# Mutations in an antibody Fv against a DUF732 domain-containing protein

Target, a DUF732 domain-containing protein from an unclassified Nyceiraevirus: MTACSSESEPVATTTVTESAAPSTWSSAAQDQTFLAQVELIDEFSSTSRASKIDMGRNVCVGYEQGKQMGVLQILIEEYNADAAASFMHAATSVYCPEHLR

Starting Fv, with heavy (HC) and light (LC) chains each numbered sequentially: VH: QVQLVQSGAEVKKPGSSVKVSCKASGGTFSNMYISWVRQAPGQGLEWMGSIYTGKGTTNYAQKFQGRVTITADESTSTAYMELSSLRSEDTAVYYCARREFIRFPHWGQGTLVTVSS VL: DIQMTQSPSSVSASVGDRVTITCRASQGIDYLLNWYQQKPGKAPKLLIYAAVFLYSGVPSRFSGSGSGTDFTLTISSLQPEDFATYYCQQSYVLYTFGQGTKVEIK

Predicted complex (target, then binder):
């Protein structure tokens, strides 16, 4: 009977594991995505990749502690308002998207 | 990877000058903040001054104003600290440190300068 | 200059003890306070920045707190490798270090 064997071929290739976002799958993938976004912000061009990642992950620690406005203010004073806002957004969108509005 | 490699130990006589080098690698040398911090034997850390390598803009601790000169050479990715009119109390380990954000995550290995009378 | 005063000057403690080091600024510095660890013959190592943020790779037994003028570094359970001198450092107006606190393991 030919009907039993023909169904196994096409269904196997349609099970594509579509992710919601690459950054939520692994720590390394998150860091790469974050670095790609921060590398578009000129004010951070001289900051090492290790420091960018450290600072970005600690933005989310700041949110967890209710200190996100303090973090933002320090970034504004060290850099400027536009660079600070862009950095905060890159960090939250990659590492803690639950804190985005 | 950020690295700061300093010049070797020096023995100096009182009244002379010393110039310590700090070669940076693992990043763009332009637009770096490099500070110099010293530590006398058995004593704490003492910030001496800093340079912004992009414009050569310097800031010095009041205690060292007039005796310290900090410079940078972009072509060799090297910062320098020169301390003049040396005294025995200037015997210390001299560190360079790179600022990133509001803190110093990267330090050189230190350079011992001994001023013997 | 902003003066940074640490207390105590030294502490002797056992493995597993909770150790607390304080740092007081001569004027308000908001959160612009960092903590460093230094072992003999080595350069300082960054532990905590902006009073509260743990630097990458630093063990979670280290924590920082405070703002304004009064700051604290806490080691929740002292380990043998924590024998060192600890420095606070302000970044509000240029840079000033505290005089250091030596932690000795009994």
């Amino acid at each position: 009977m030919t009907a039993c064997s023909s169904e196994s071929e096409p269904v196997a290739t349609t099970t594509v594991t579509e992710s919601a976002a690459p950054s939520t799958w692994s720590s390394a993938a998150q860091d790469q995505t974050f670095l790609a976004q921060v590398e578009l912000i000129d004010e951070f061009s001289s900051t090492s990749r290790a420091s960018k990642i450290d600072m970005g992950r600690n933005v989310c620690v700041g949110y967890e502690q209710g200190k996100q406005m303090g973090v933002l203010q320090i970034l504004i004073e060290e850099y400027n308002a536009d660079a600070a806002a862009s950095f905060m957004h890159a960090a939250t969108s990659v590492y803690c998207p639950e804190h985005l509005r | 990877q950020v690295q700061l490699v300093q010049s070797g130990a020096e023995v100096k006589k009182p009244g002379s000058s010393v110039k310590v080098s700090c070669k940076a690698s693992g990043g763009t040398f332009s637009n770096m903040y490099i500070s110099w911090v010293r530590q006398a034997p058995g004593q704490g850390l003492e910030w001496m001054g800093s340079i912004y390598t992009g414009k050569g803009t310097t800031n010095y601790a009041q205690k060292f104003q007039g005796r310290v000169t900090i410079t940078a050479d972009e072509s060799t990715s090297t910062a320098y600290m020169e301390l003049s009119s040396l005294r025995s109390e200037d015997t210390a380990v001299y560190y360079c440190a790179r600022r990133e954000f509001i803190r110093f995550p990267h330090w050189g290995q230190g350079t011992l300068v001994t001023v013997s009378s | 200059d902003i003066q940074m005063t640490q207390s105590p000057s030294s502490v002797s403690a056992s493995v597993g003890d909770r150790v607390t080091i304080t740092c007081r600024a001569s004027q308000g510095i908001d959160y612009l306070l960092n903590w460093y660890q230094q072992k003999p013959g080595k350069a300082p190592k960054l532990l905590i920045y902006a009073a509260v943020f743990l630097y990458s790779g630093v063990p979670s037994r280290f924590s920082g707190s405070g703002s304004g003028t009064d700051f604290t570094l806490t080691i929740s359970s002292l380990q043998p490798e924590d024998f060192a001198t600890y420095y606070c450092q302000q970044s509000y107006v240029l840079y000033t270090f505290g005089q250091g606190t030596k932690v000795e393991i009994k």

All structures were predicted, and the binding outcomes were computed from their interfaces rather than measured.

## HC R98->N

In the starting design, HC R98 of CDR-H3 hydrogen-bonded to the backbone of target loop residue S46. Predicted affinity after HC R98->N was greatly reduced. No reliable pose emerged, possibly because asparagine was too short to reach that backbone.

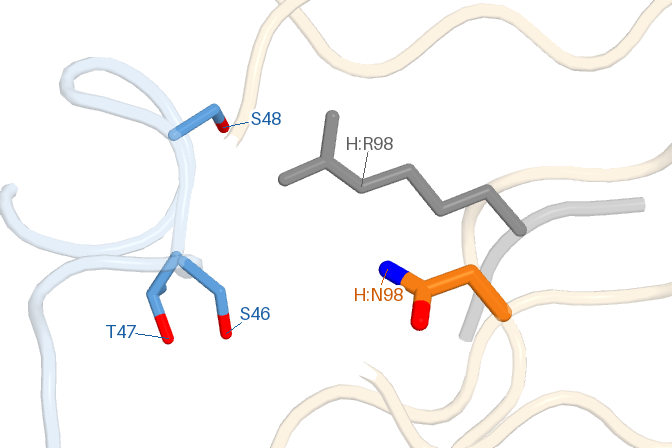
HC R98->N near target S46, T47 and S48, with the old side chain gray, the new one orange and target residues blue. These views use one predicted model apiece and draw its polar contacts as dashes; the text counts only contacts that most of the models share.

## HC F101->G

HC F101, also in CDR-H3, lay against target M55, I74, L75, E78 and Y79. Were the binder to take on HC F101->G, the predicted result would be a large loss of binding. The complex could not be modelled with confidence. Removing the ring probably left this mostly hydrophobic pocket empty.

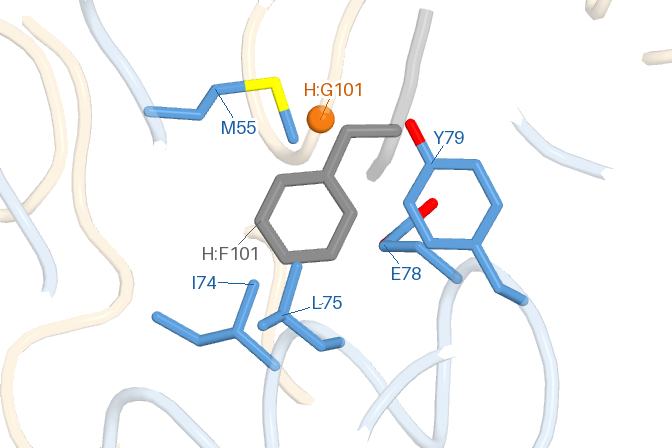
HC F101->G with target M55, I74, L75, E78 and Y79.

## LC F53->Y

LC F53 of CDR-L2 rested on target helix residues N58, V61, G62 and V71. The LC F53->Y variant was predicted to bind far more weakly than the starting design. Its placement was uncertain, but the added hydroxyl may have lacked room or a polar partner there.

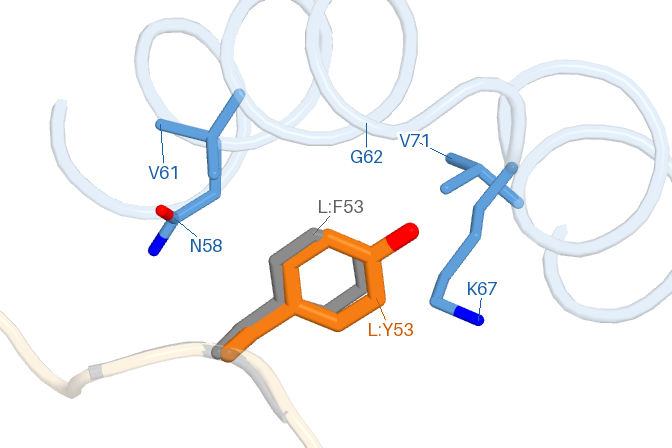
LC F53->Y, overlaid on the earlier pose, with target N58, V61, G62, K67 and V71.

## LC F53->K

The same ring, which covered target V61 and V71, was next exchanged for lysine. Computed affinity after LC F53->K fell sharply, and no dependable pose was found. A flexible, charged chain was presumably a poor substitute for a flat ring on this largely nonpolar patch.

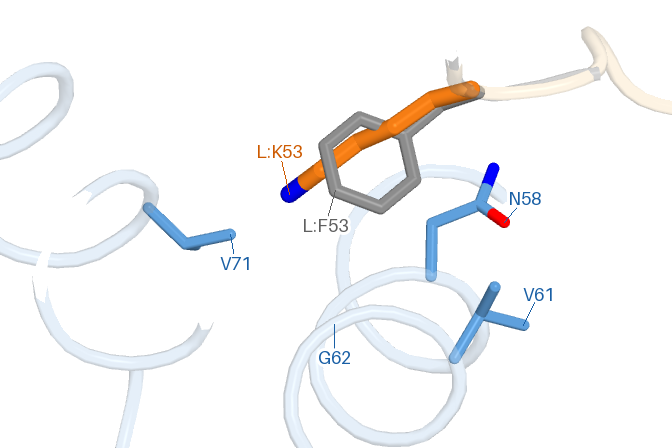
LC F53->K, overlaid on the earlier pose, with target N58, V61, G62 and V71.

## HC F101->Y

HC F101->Y added a hydroxyl to the ring that sat among target M55, I74, L75, E78 and Y79. Adopting it was predicted to cost much of the binding. The model did not settle on a credible complex. Together with the glycine result, this suggested a pocket that needed filling but poorly tolerated a polar tip.

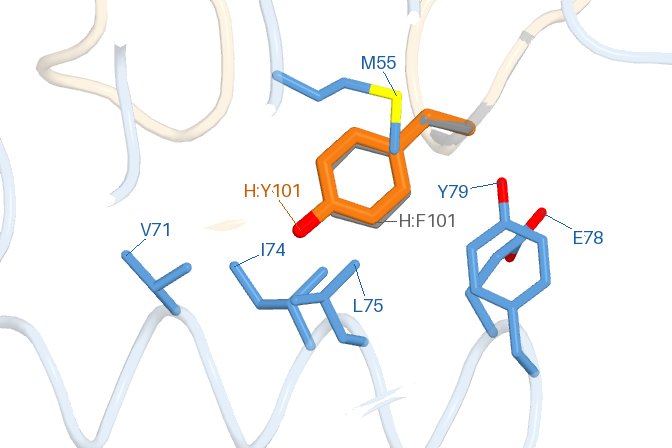
HC F101->Y with target M55, V71, I74, L75, E78 and Y79.

## LC V93->N

LC V93 of CDR-L3 had no consistent contact with the target. The LC V93->N variant was a much weaker predicted binder than the starting design and could not be placed reliably. The contacts did not explain this, although an effect on loop conformation was possible.

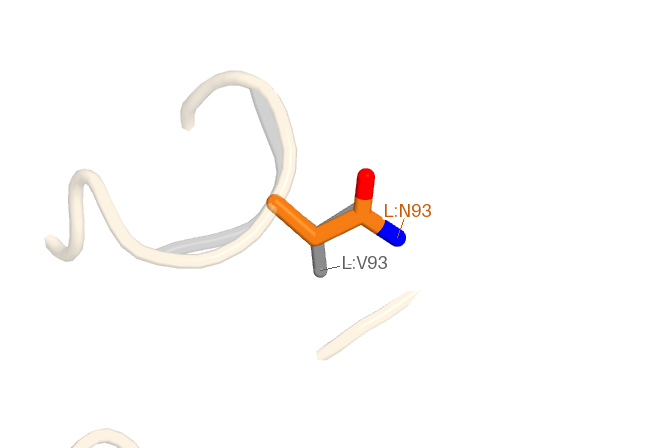
LC V93->N, with no target residue close enough to be drawn.

## HC E100->W

HC E100 of CDR-H3 lay against target S48 and S51, hydrogen-bonding to both and to the S48 backbone. Modelled affinity after HC E100->W dropped steeply, and the pose was uncertain. Tryptophan could not accept hydrogen bonds as the carboxylate had, and its bulk may have crowded the loop.

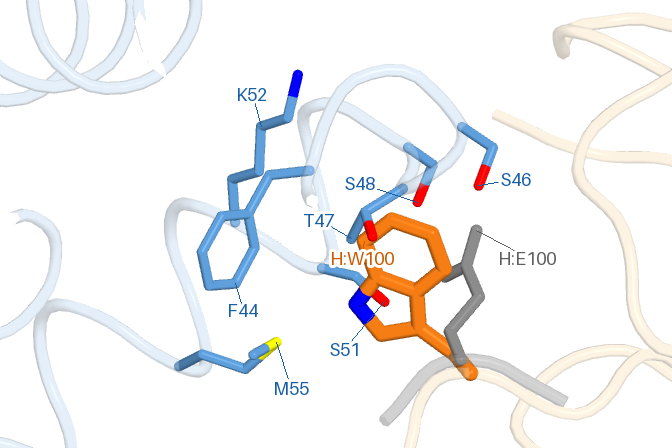
HC E100->W, overlaid on the earlier pose, with target residues including S46, T47, S48 and S51.

## HC R99->K

HC R99 of CDR-H3 formed a salt bridge with target E78. With HC R99->K, the expected result was an improvement in binding, and this variant became the best design so far. Lysine retained the salt bridge. Its smaller charged group may have fitted more easily, but the contacts did not account for the gain.

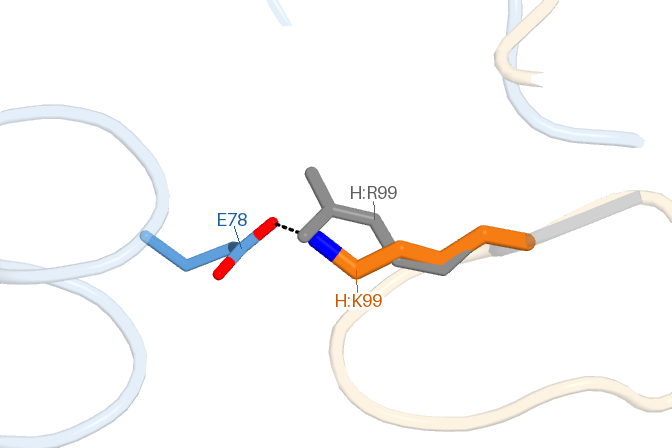
HC R99->K with target E78.

## LC D30->G

LC D30 of CDR-L1 made no persistent target contact in the HC K99 design. The LC D30->G variant was about equal to that design in predicted binding and was not kept. The pose shifted, but glycine also stayed clear of the target, so the position apparently contributed little in this setting.

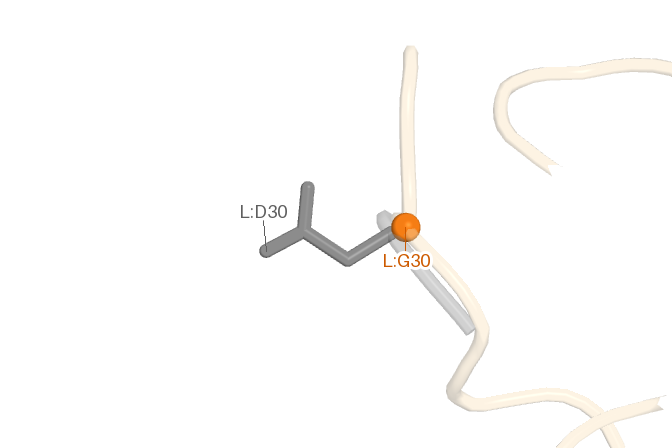
LC D30->G, with no target residue near enough to be shown.

## HC I102->K

HC I102 of CDR-H3 packed against target I74. Predicted affinity after HC I102->K improved, and the mutation was carried forward alongside HC K99.

Lysine still touched I74, while adding packing and a salt bridge with target E77 and a backbone hydrogen bond to E78. HC F101 exchanged its packing against target I74 and E78 for F44, T47 and S51, and HC R103 lost contact with target M55. A long chain with a positive tip seemed well suited to a hydrophobic residue bordered by glutamates.

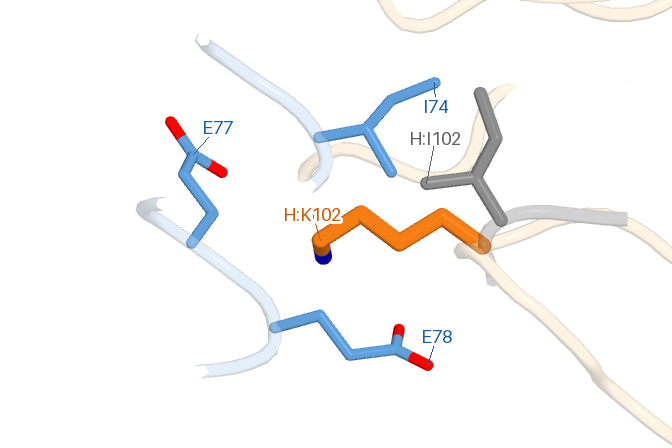
HC I102->K with target I74, E77 and E78.

## LC A50->Q

In the best design so far, LC A50 of CDR-L2 sat against target G70. Introducing LC A50->Q was predicted to cause a large loss of binding. Glutamine contacted target I74 instead, HC K102 lost its packing and salt bridge with E77, and LC D30 lost a hydrogen bond to target Q73. New contacts elsewhere, including two to target S48, did not compensate. The larger side chain probably disturbed a close approach to the helix.

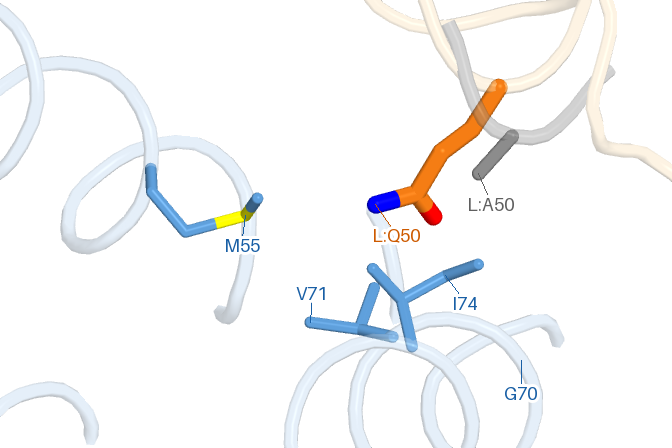
LC A50->Q with target M55, G70, V71 and I74.

## LC D30->G with HC K99 and K102 present

In this background, LC D30 touched and hydrogen-bonded to target Q73, but lay near the like charge of target E77. The LC D30->G variant was a stronger predicted binder than the best design so far and replaced it.

Glycine only grazed Q73. HC Y33 gained contact with target S46, and HC F101 with target K52 and I74. Backbone hydrogen bonds from HC N31 to S46 and HC F101 to E78 disappeared, as did HC K102 packing against I74. Relief of charge repulsion was a plausible cause of the gain, and would explain why the same mutation had been neutral when the aspartate lay away from the target.

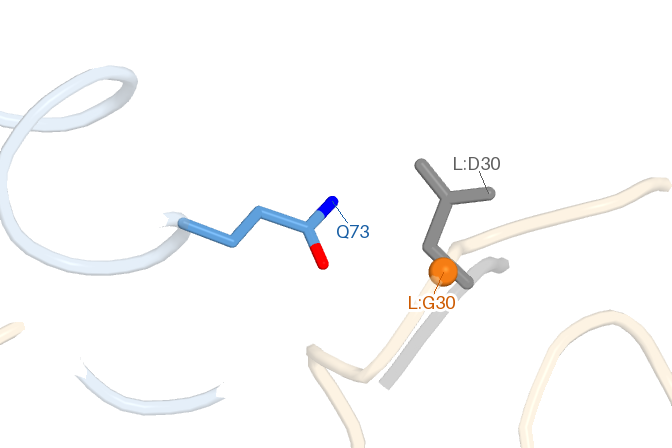
LC D30->G with target Q73.

## HC R103->Y

HC R103 of CDR-H3 hydrogen-bonded to target S51 and formed a salt bridge with target D54. Computed affinity after HC R103->Y was essentially unchanged, and arginine was retained. Tyrosine gave up both bonds and packed against target M55. HC K102 gained contact with target I74 and a salt bridge to E78, while LC Y55 hydrogen-bonded to S51. These gains may have offset the losses.

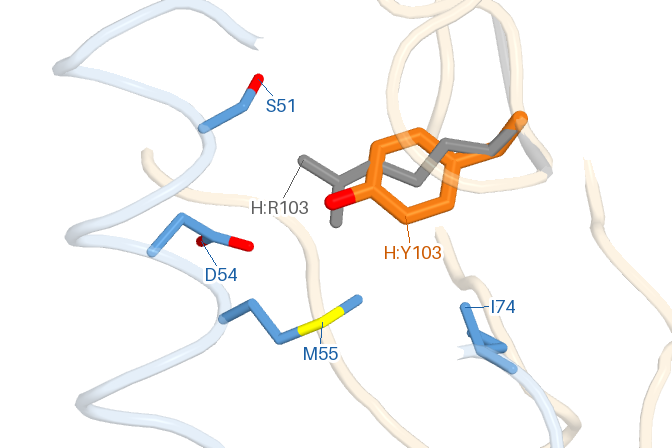
HC R103->Y with target S51, D54, M55 and I74.

## HC K102->N

HC K102 lay along target E77 and E78 in the best design so far. Were the binder to take on HC K102->N, a large loss of binding would be expected. Asparagine touched target I74 and made a backbone hydrogen bond to E78, but the HC K99 salt bridge to E78 disappeared, as did HC F101 packing against I74. Short and neutral, asparagine offered neither the charge of lysine nor the hydrophobic surface of isoleucine, which probably explained the drop.

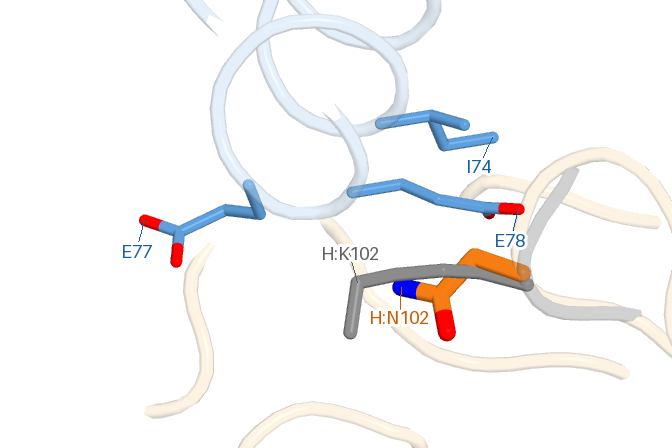
HC K102->N with target I74, E77 and E78.

## LC Y49->H

Framework residue LC Y49 hydrogen-bonded to target D54 and N58 and packed against both, as well as M55 and I74. The LC Y49->H variant was modelled as a weaker binder than the best design so far. Histidine kept both hydrogen bonds but packed only against M55, and LC L54 lost its backbone hydrogen bond to N58. The coverage provided by the larger ring therefore appeared to matter.

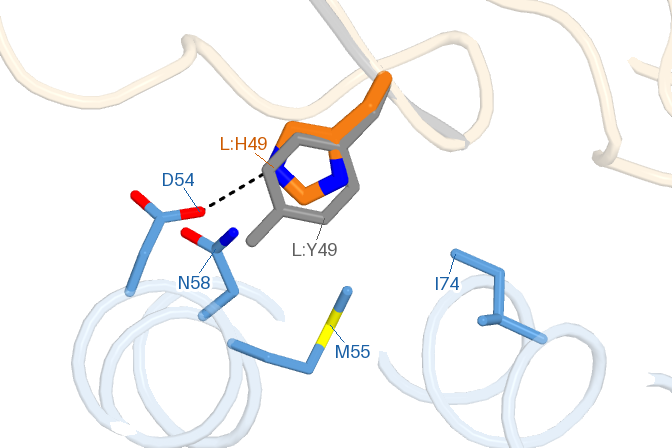
LC Y49->H with target D54, M55, N58 and I74.

## HC R98->Y

HC R98 still donated its hydrogen bond to the target S46 backbone. Predicted affinity after HC R98->Y was reduced. Tyrosine made only glancing contact with target S46 and S48, and HC Y33 and HC F101 lost their packing against target S46 and K52, respectively. As with asparagine, the likely shortcoming was the absence of a long, flexible donor to hold the loop.

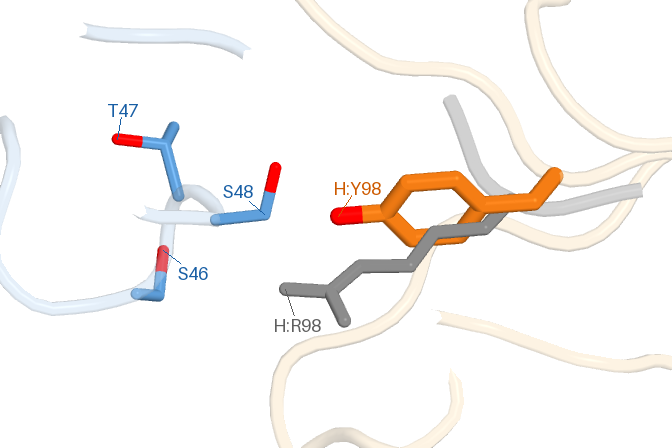
HC R98->Y with target S46, T47 and S48.

## LC F53->R

LC F53 now covered target N58, V61, G62, K67, G70 and V71. Taking on LC F53->R was computed to weaken binding severely. Arginine touched N58, K67 and V71 and hydrogen-bonded to the K67 backbone, but left V61, G62 and G70 uncovered. LC A50 also lost contact with target I74. Like tyrosine and lysine, arginine apparently brought polarity to a patch better served by a nonpolar ring.

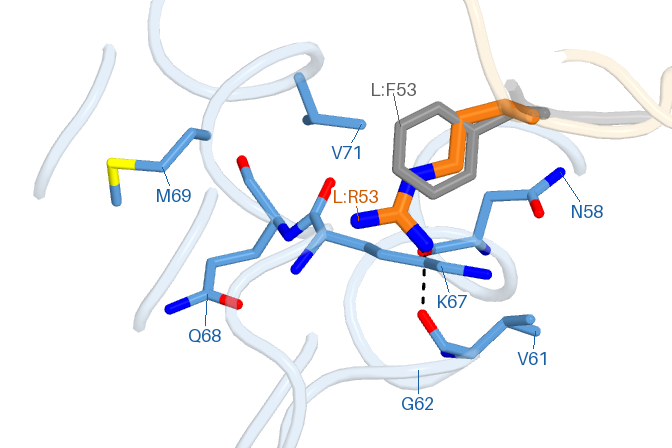
LC F53->R with target residues including N58, V61, G62, K67 and V71.

## HC H106->G

HC H106 of CDR-H3 only brushed target S48 and S51. The HC H106->G variant was about the same as the best design so far in predicted binding and was not adopted. Glycine made no lasting target contact, suggesting that the histidine had contributed little.

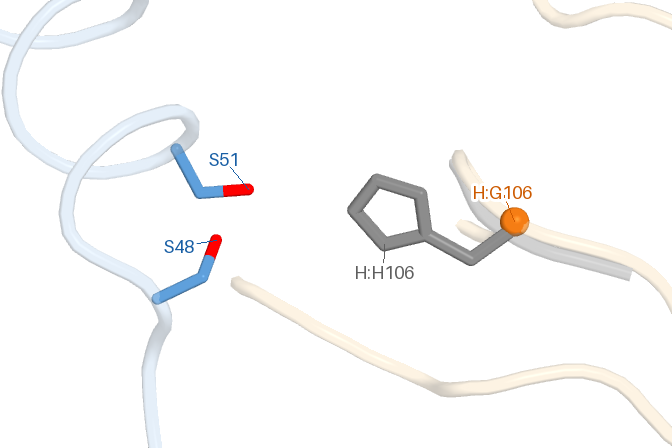
HC H106->G with target S48 and S51.

## Final design and target preferences

The best design overall carried HC R99->K/HC I102->K/LC D30->G. It had a confidently modelled interface and was predicted to bind far better than the starting design.

Final sequence: VH: QVQLVQSGAEVKKPGSSVKVSCKASGGTFSNMYISWVRQAPGQGLEWMGSIYTGKGTTNYAQKFQGRVTITADESTSTAYMELSSLRSEDTAVYYCARKEFKRFPHWGQGTLVTVSS VL: DIQMTQSPSSVSASVGDRVTITCRASQGIGYLLNWYQQKPGKAPKLLIYAAVFLYSGVPSRFSGSGSGTDFTLTISSLQPEDFATYYCQQSYVLYTFGQGTKVEIK

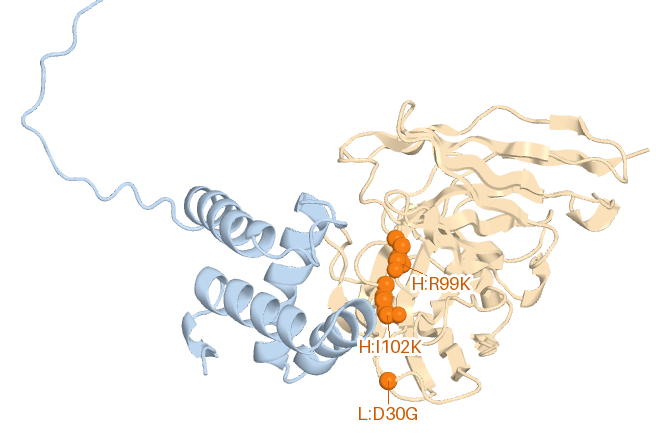
The whole final complex, with the target pale blue, the binder pale orange and side chains that differ from the start shown as orange spheres.

The predictions favored an interface carried mainly by CDR-H3 and CDR-L2, with phenylalanine at two positions. HC F101 filled a pocket that included target F44, M55, I74, L75, Y79 and F87, and LC F53 covered the patch around target V61, G62 and V71. Even tyrosine was disfavored at both.

Around these rings, the models preferred a long donor at HC R98 for the target S46 backbone and an acceptor at HC E100 for target S48 and S51. LC Y49 combined hydrogen bonds to target D54 and N58 with broad packing. Lysines at HC 99 and HC 102 suited the acidic target pair E77 and E78, and a small LC A50 suited target G70. HC 103 tolerated tyrosine, and HC 106 tolerated glycine.

Overall, the predictions argued against polar or charged groups at the two phenylalanine sites, added bulk at HC 100 or LC 50, and a short neutral side chain at HC 98 or HC 102. They also disfavored an acid at LC 30 when it approached target E77, and asparagine in place of LC V93, despite that residue's lack of steady target contact.